Mutating an antibody Fv against a Methylobacterium DUF1508 protein

The target is a small DUF1508 domain-containing protein from Methylobacterium, or possibly one domain of it. The site is one face of an alanine-rich helix, together with the loop leading into it and the neighbouring strands.

Target sequence: MHFQIRQDGDRWSWVLLGEADETIAESDQTFPSAAQASAAALAFAHLVARAGKSLTVTPSGTLPGTLL

Starting Fv: VH: EVQLVESGGGLVQPGGSLRLSCVASGLLSPYYVMSWVRQAPGKGLEWVSAIFSRISQTYYSDSVKGRFTISRDSSMNTLYLQMDSLRVEDTAVYFCARQDLDIEGGGVDYYPYFDYWGQGTLVTVSS VL: QSVVTQPPSVSAAPGQKVTISCSGGSFNIGRFSVSWYQQLPGTAPKLLIYDNNKRPSGIPDRFSGSKSGTSATLDITGLQTGDEADYYCGTEGPGDSFFVFGGGTKLTVL

Backbone model:
């Protein structure tokens, strides 16, 4: 899995791609620069990491290979 | 506080290569942007390259794209600049610079600036 | 030539005020926050101002910044001989250009 920063006209967004290049998540807004889109992607990665630490581990679809 | 120390500068011929290092120490956050900024003798500052922590997103100025590669050690305390196909106009003092990110704000209104600077390392490209 | 311009030099006597301008366009300063850096002779740059007008800890309030339209200014009041330095503005560049510095201004305190 990896982030990709995409441009559409004069706006930028982020996408999180899986190993088969399937879209896992995407930004809910666009940004005026690639740098701002990158900072937003980092903030999303941090939020997901925090959510993962809060989970009670139960064997089911919370799954290897989703977001770190 | 954060301290940055660059190394790896030296004299090289045009077409040659060098690898610069920047070691960070002190109170280090895992959420940051680090940059290389250069200054040719008697000239102003020029931003060269940047990398975001964790996601490893990279940026390059047009003057170095395809020739320079920014990277970081998995330990998160060392930044590198691999400089290939060096030209005389790459002669400069190369500074390592760092911005710690306030990730709790969601990153939405992010703007780059440089909180911390190293002392610089001199690269001379001359025949 | 930088796309963000500054006067090459300014000068004033101790105790006086100087204003250093930073001029850009709608795709850089007109859109993004400005920061300012001081570089004393033979040293690394130091952050003076971020987010147009904010001072990091340790920077005295005689340094102040502002932004209007596509221009920014750094004001330095109560000039001291220790303020002799090069001063750079900087902002985000257009597109995927992460950052651009102004050309720099040499301040001489006479």
């Amino acid at each position: 899995m990896h982030f990709q920063i995409r441009q559409d006209g004069d706006r930028w967004s982020w996408v999180l791609l899986g190993e088969a290049d399937e879209t896992i998540a995407e930004s809910d807004q666009t940004f005026p620069s690639a740098a701002q889109a990158s900072a937003a992607a980092l903030a999303f990665a941090h939020l997901v990491a925090r959510a993962g630490k809060s989970l009670t581990v139960t064997p089911s679809g919370t799954l290897p290979g989703t977001l770190l | 506080e954060v301290q940055l120390v660059e190394s790896g500068g030296g004299l090289v011929q045009p077409g040659g290569s060098l690898r610069l290092s920047c070691v960070a120490s002190g109170l280090l956050s895992p959420y940051y942007v680090m940059s290389w900024v250069r200054q040719a003798p008697g000239k102003g500052l020029e931003w060269v390259s940047a990398i975001f922590s964790r996601i490893s997103q990279t940026y390059y100025s047009d003057s170095v794209k395809g020739r320079f590669t920014i990277s970081r050690d998995s330990s998160m305390n060392t930044l590198y600049l691999q400089m290939d196909s060096l030209r005389v106009e790459d002669t400069a003092v190369y500074f390592c610079a760092r911005q710690d990110l306030d990730i709790e704000g969601g990153g939405v209104d992010y703007y780059p600036y440089f909180d911390y600077w190293g002392q610089g390392t001199l690269v001379t490209v001359s025949s | 030539q930088s796309v963000v311009t500054q006067p090459p030099s300014v000068s004033a006597a101790p105790g006086q005020k100087v204003t250093i301008s930073c001029s850009g366009g709608s795709f850089n300063i007109g859109r993004f926050s400005v920061s300012w850096y001081q570089q004393l002779p033979g040293t690394a740059p130091k952050l003076l101002i971020y987010d147009n007008n904010k001072r990091p800890s340790g920077i005295p309030d005689r340094f102040s910044g502002s932004k209007s339209g596509t221009s920014a200014t750094l004001d330095i009041t109560g000039l001291q001989t220790g303020d002799e330095a090069d001063y750079y503005c900087g902002t985000e560049g257009p597109g995927d250009s992460f950052f651009v510095f102004g050309g720099g201004t040499k301040l001489t305190v006479l």

All structures and outcomes here, including any effect on binding, are computed predictions rather than measurements. Numbering runs sequentially along each chain. Antibody residues are marked HC (heavy chain) or LC (light chain), and unmarked residues are the target's. Each round is compared with the parent, the best design so far.

Round 1 combines HC I103H, HC E104Y and LC D96H. The isoleucine lies against L42, A43 and H46, the glutamate forms a salt bridge with R50, and the aspartate rests on W12. The variant ranks far lower. It cannot be placed reliably on the target, so its contacts are unknown, though giving up an aliphatic contact and a charge pair together is a plausible cause.

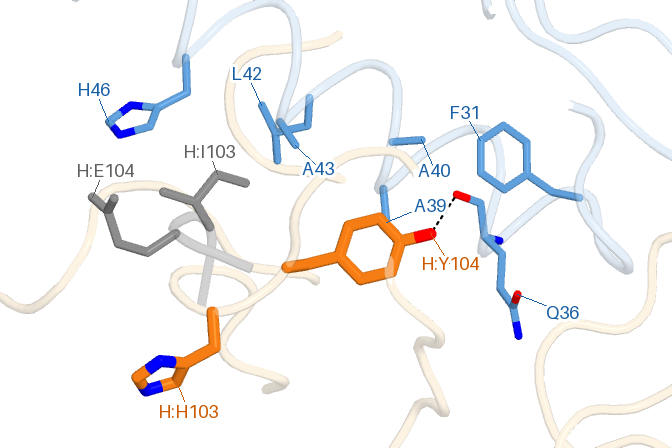
HC I103H and HC E104Y near L42, A43 and H46, with old side chains gray, new ones orange and target residues blue. Here and below, any dashes link polar atoms that lie close in one sampled model; the text counts only contacts that most of the models share.

Round 2 makes HC G106T, LC F32W and LC D96N. The glycine grazes A40 and A43, the phenylalanine covers P32 and S33, and the aspartate meets W12. Again the design ranks much lower. The tryptophan extends to Q36, the asparagine hydrogen-bonds to W12, and the threonine makes no lasting contact. These contacts do not explain the drop.

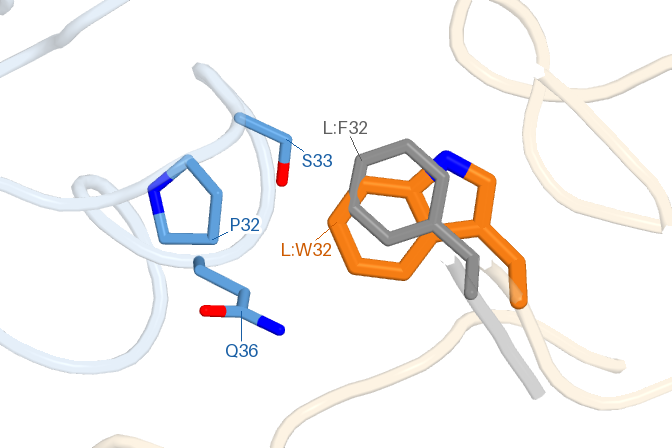
LC F32W beside P32, S33 and Q36.

Round 3 tries HC G106A, HC V108F and LC G95P. All the old residues touch lightly: HC G106 at A40 and A43, HC V108 at Q29, F31 and Q36, and LC G95 at W12, S33 and A34. The rank is about the same, and the parent stays. The phenylalanine settles on A39 and LC E92 gains a hydrogen bond to Q36, while the backbone of HC Y110 loses one. Gains and losses may cancel.

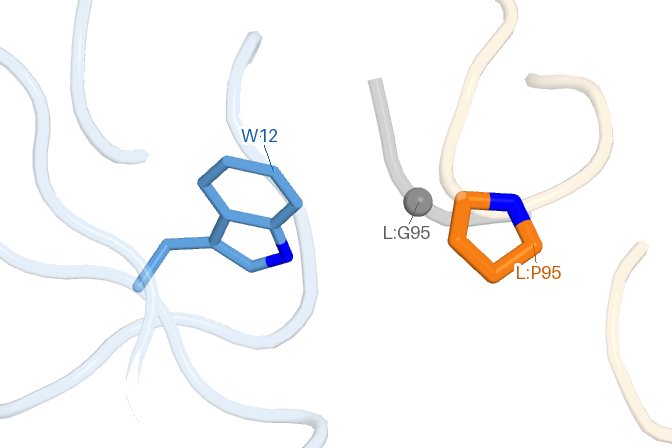
LC G95P next to W12.

Round 4 brings HC I103V, HC Y110S and LC F99L. The isoleucine spans L42, A43 and H46; the tyrosine covers A35, Q36 and A39, with a backbone hydrogen bond to Q36; the phenylalanine is off the interface. This set ranks far lower. Valine falls short of L42, serine only brushes A39, and HC I55 also loses L42. Smaller side chains probably leave too much of the helix uncovered.

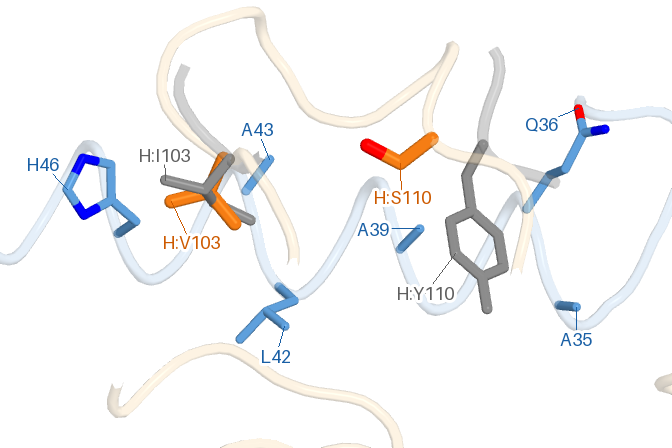
HC I103V and HC Y110S along A35, Q36, A39, L42, A43 and H46.

In round 5 the mutations are HC Y59M, LC F32Y and LC D96F. The tyrosine touches and hydrogen-bonds to S38 and the A34 backbone, the phenylalanine sits on P32 and S33, and the aspartate on W12. The result ranks higher and becomes the parent. Methionine trades the hydrogen bonds for contact with A34 and A35, LC Y32 adds a hydrogen bond to the P32 backbone, and LC F96 lies across I5, W12 and A34. That greasy patch should suit a ring better than a carboxylate, but this round cannot divide the credit.

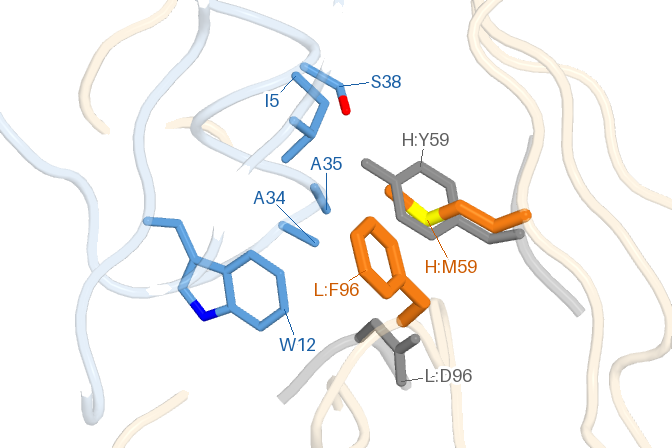
HC Y59M and LC D96F among I5, W12, A34, A35 and S38.

Round 6 tests LC G95E alone, where the glycine skims W12 and A34. It ranks far lower. Glutamate adds only a glancing contact with Q7. Since proline was tolerated in round 3, the trouble is more likely an unpartnered charge near the greasy patch than the loss of glycine.

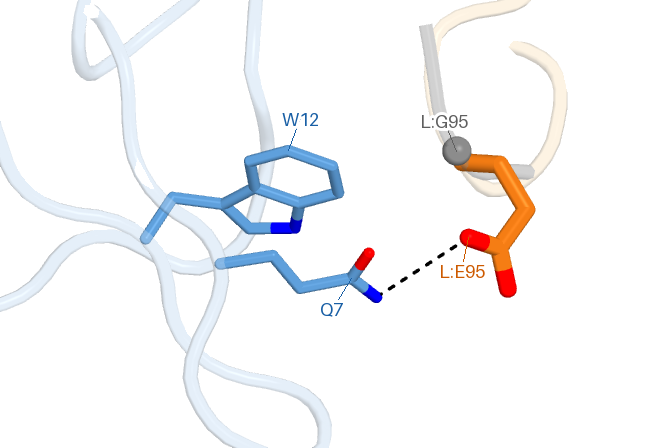
LC G95E near Q7 and W12.

Round 7 groups HC I55Y, HC E104D and LC Y32F. The isoleucine nestles among F3, A41 and L42, the glutamate pairs with R50, and the tyrosine hydrogen-bonds to the P32 backbone. The combination ranks far below the parent. HC Y55 keeps the old contacts and bonds to the S38 backbone, but the shorter aspartate reaches H46 instead of R50, and LC F32 has no hydroxyl for P32. Either lost interaction, or the tyrosine's bulk, could be responsible.

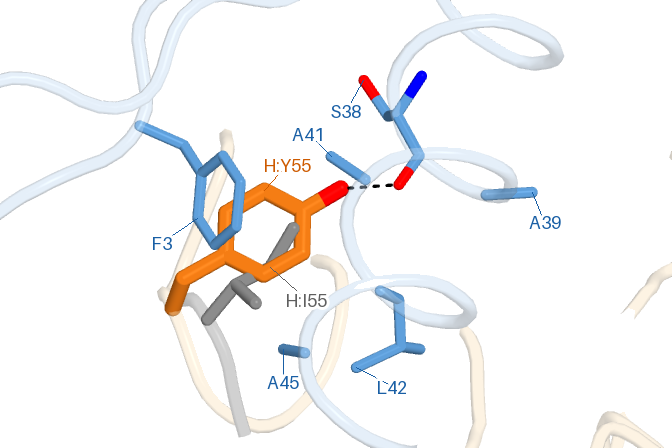
HC I55Y against F3, S38, A41 and L42.

Round 8 is HC L101P, at a leucine in marginal contact with L42. The rank falls sharply. Proline actually sits more firmly against L42, but HC Y31 loses its hydrogen bond to H46 and LC F96 loses I5. Such distant changes suggest that proline reshapes CDR-H3 and shifts the whole fit.

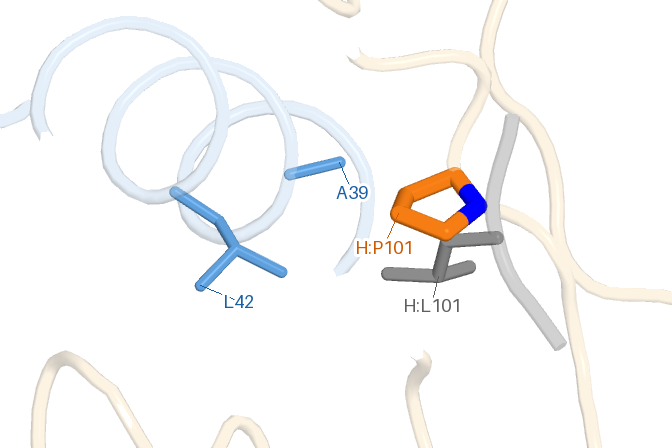
HC L101P near A39 and L42.

Round 9 makes HC I55L, at the residue touching F3, A41 and L42. This ranks lower. Leucine keeps F3 and L42 but exchanges A41 for S38. The two side chains are equally large and greasy, so the position of the branch seems to matter.

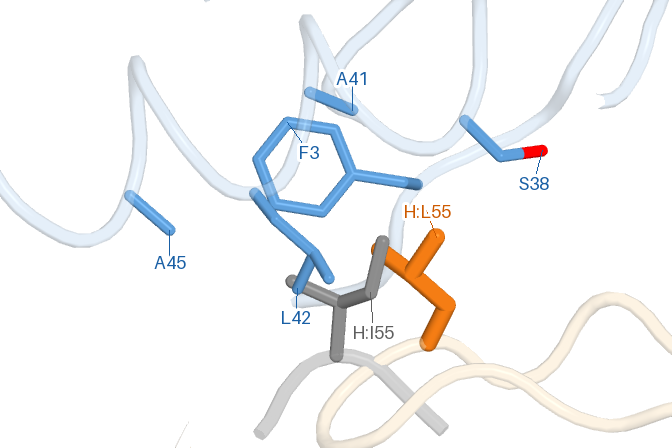
HC I55L among F3, S38, A41 and L42.

Round 10 takes the ring off I5, W12 and A34 with the reversion LC F96D. The variant ranks lower. Aspartate retains only W12, HC M59 loses A34, and LC R31 comes near the like-charged R11. This isolates one mutation from round 5 and shows that the phenylalanine contributes, presumably by burying the patch.

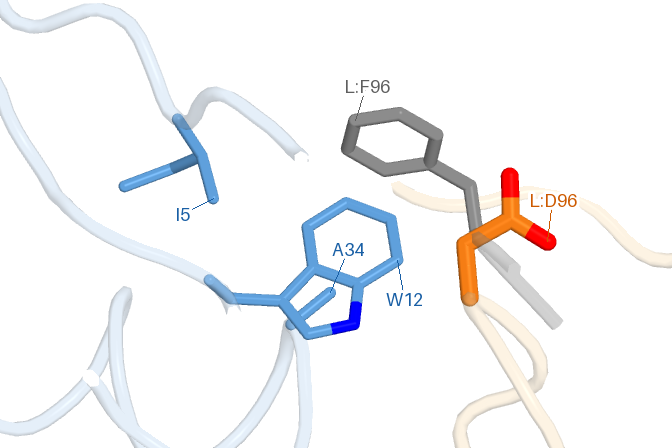
LC F96D facing I5, W12 and A34.

Round 11 combines HC I103L, HC V108T and LC Y32S. The isoleucine contacts L42, A43 and H46, the valine grazes Q29, F31 and Q36, and the tyrosine holds P32 and S33. Together they rank much lower. Both HC replacements keep their contacts, whereas the serine leaves the target, LC R31 swaps its D10 salt bridge for the P32 backbone, and LC F96 loses I5. The missing ring is the likeliest cause, though it is not tested alone.

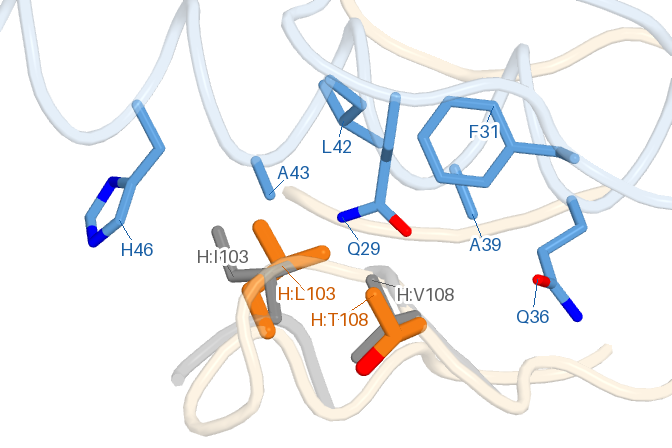
HC I103L and HC V108T near F31, Q36, L42, A43 and H46.

Round 12 is HC Y31D, at a tyrosine that lies on L42 and H46 and hydrogen-bonds to the histidine. The design ranks higher and takes over as parent. Aspartate preserves those contacts, while HC F52 gains L42 and HC R54 reaches A45 and hydrogen-bonds to H46. The smaller acid may make room for the arginine and help position it.

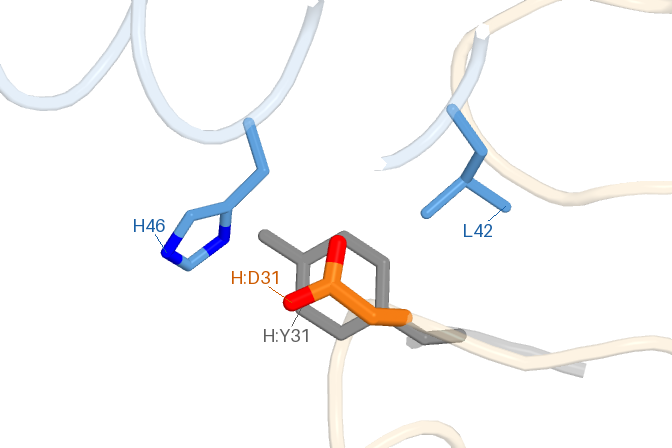
HC Y31D beside L42 and H46.

Round 13 repeats HC I55L on this parent, where the isoleucine touches F3, S38, A41 and L42. This time it ranks far lower. Leucine keeps only F3 and S38, HC F52 and HC L101 lose L42, and HC R54 loses A45. Isoleucine's shape apparently helps seat its neighbours too.

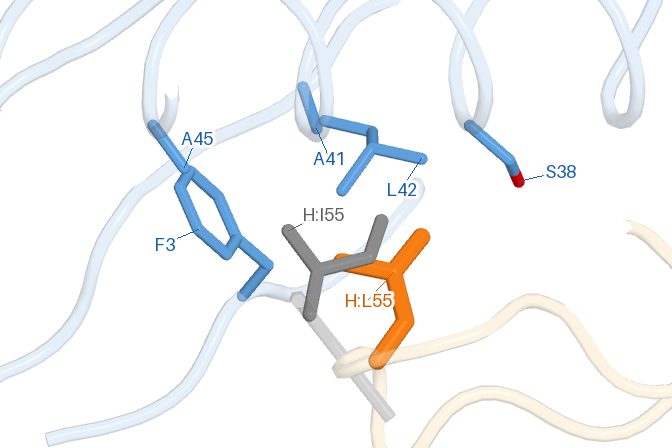
HC I55L with F3, S38, A41, L42 and A45.

Round 14 tries HC M34E, at a methionine with no persistent target contact. The rank hardly moves, and the mutation is not kept. Glutamate also stays clear of the target, which fits the indifference.

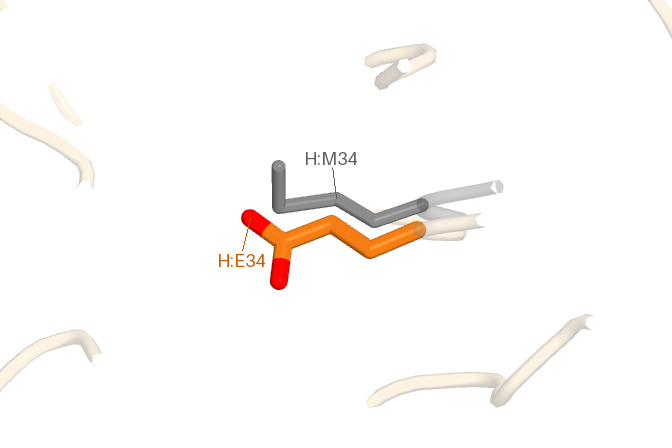
HC M34E, with no target residue close enough to draw.

Round 15 makes HC F52W, HC V108F and HC Y110L. The phenylalanine covers A35, S38, A39 and L42, the valine has no stable contact, and the tyrosine rests on A39. The trio ranks far lower. No dependable complex emerges; reshaping several side chains around the same stretch of helix may spoil the fit.

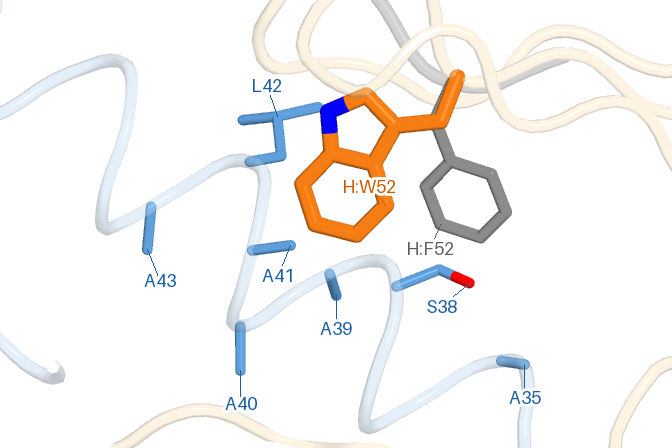
HC F52W, laid onto the parent's pose, near A35, S38, A39 and L42.

Round 16 is HC S53D, where the serine just brushes L42. It ranks level with the parent, which stays. Aspartate makes no regular contact and HC L101 picks up A39, so the position looks peripheral.

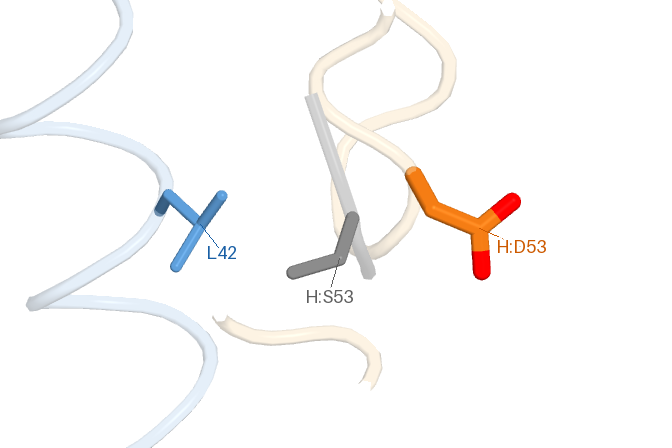
HC S53D near L42.

Round 17 joins HC M34E, HC S56G and HC P112F. Of the old residues only the proline engages the target, at A35. This variant ranks higher and is the new parent. Phenylalanine spreads over A35, Q36 and A39, HC V108 gains A39 and A43, and HC Y110 gains F31, although HC I55 and HC I103 let go of L42 and HC E104 loses a hydrogen bond to H46. Better coverage of the helix is the probable reason. HC M34E was neutral alone, but an indirect effect of the glycine cannot be excluded.

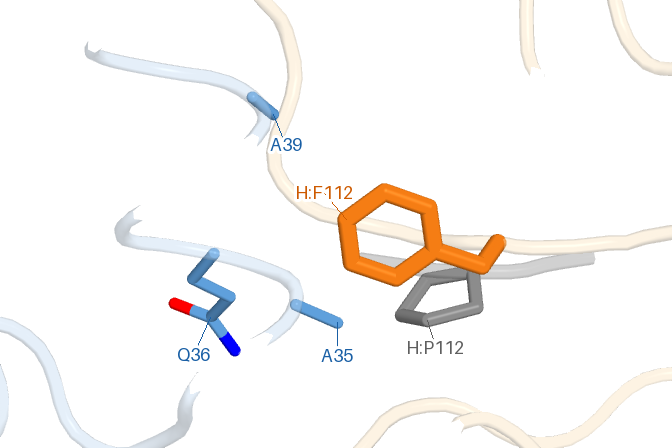
HC P112F over A35, Q36 and A39.

Round 18 tests HC F52W, HC F112V and LC F96D. These phenylalanines cover, respectively, A35, S38, A39 and L42; A35, Q36 and A39; and I5, W12 and A34. The design ranks lower. Tryptophan misses L42, valine only grazes A35, and aspartate makes slight contact with W12 and A34. Lost nonpolar contact is the likely cost, and round 10 already counts against the aspartate.

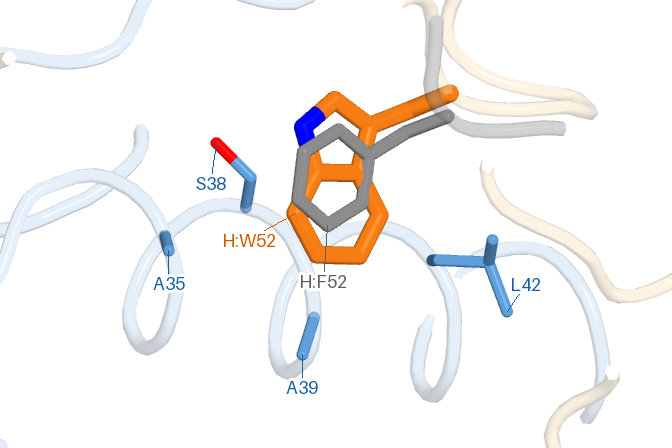
HC F52W against A35, S38, A39 and L42.

The best design is the one from round 17, carrying HC Y31D, M34E, S56G, Y59M and P112F with LC F32Y and D96F. It ranks far higher than the start, and its predicted interface is confident.

Final Fv: VH: EVQLVESGGGLVQPGGSLRLSCVASGLLSPDYVESWVRQAPGKGLEWVSAIFSRIGQTMYSDSVKGRFTISRDSSMNTLYLQMDSLRVEDTAVYFCARQDLDIEGGGVDYYFYFDYWGQGTLVTVSS VL: QSVVTQPPSVSAAPGQKVTISCSGGSFNIGRYSVSWYQQLPGTAPKLLIYDNNKRPSGIPDRFSGSKSGTSATLDITGLQTGDEADYYCGTEGPGFSFFVFGGGTKLTVL

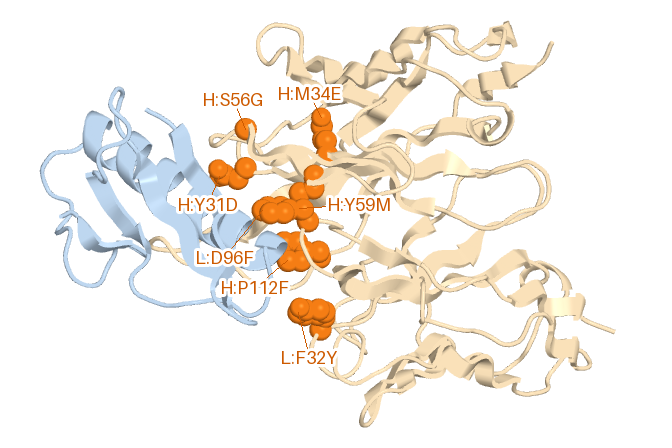
The final complex, with the target pale blue, the Fv pale orange and side chains that differ from the start as orange spheres.

The predictions favor a binder that covers the helix's small side chains with large nonpolar ones: aromatics at HC 52, 110 and 112 around A35, Q36 and A39, and aliphatics at HC 101 and 103 toward L42, A43 and H46. The clearest preferences, each tested alone, are isoleucine over leucine at HC 55 beside F3 and A41, phenylalanine over aspartate at LC 96 on I5, W12 and A34, and aspartate over tyrosine at HC 31 by H46. Polar contacts complete the rim, with HC R54 at H46, LC R31 at D10, LC E92 at S33 and Q36, and a tyrosine at LC 32 for the P32 backbone. The predictions disfavor acids at LC 95 and 96 and proline at HC 101. More tentatively, since these changes came in groups, they also disfavor shrinking the interface aromatics or enlarging HC F52 to tryptophan.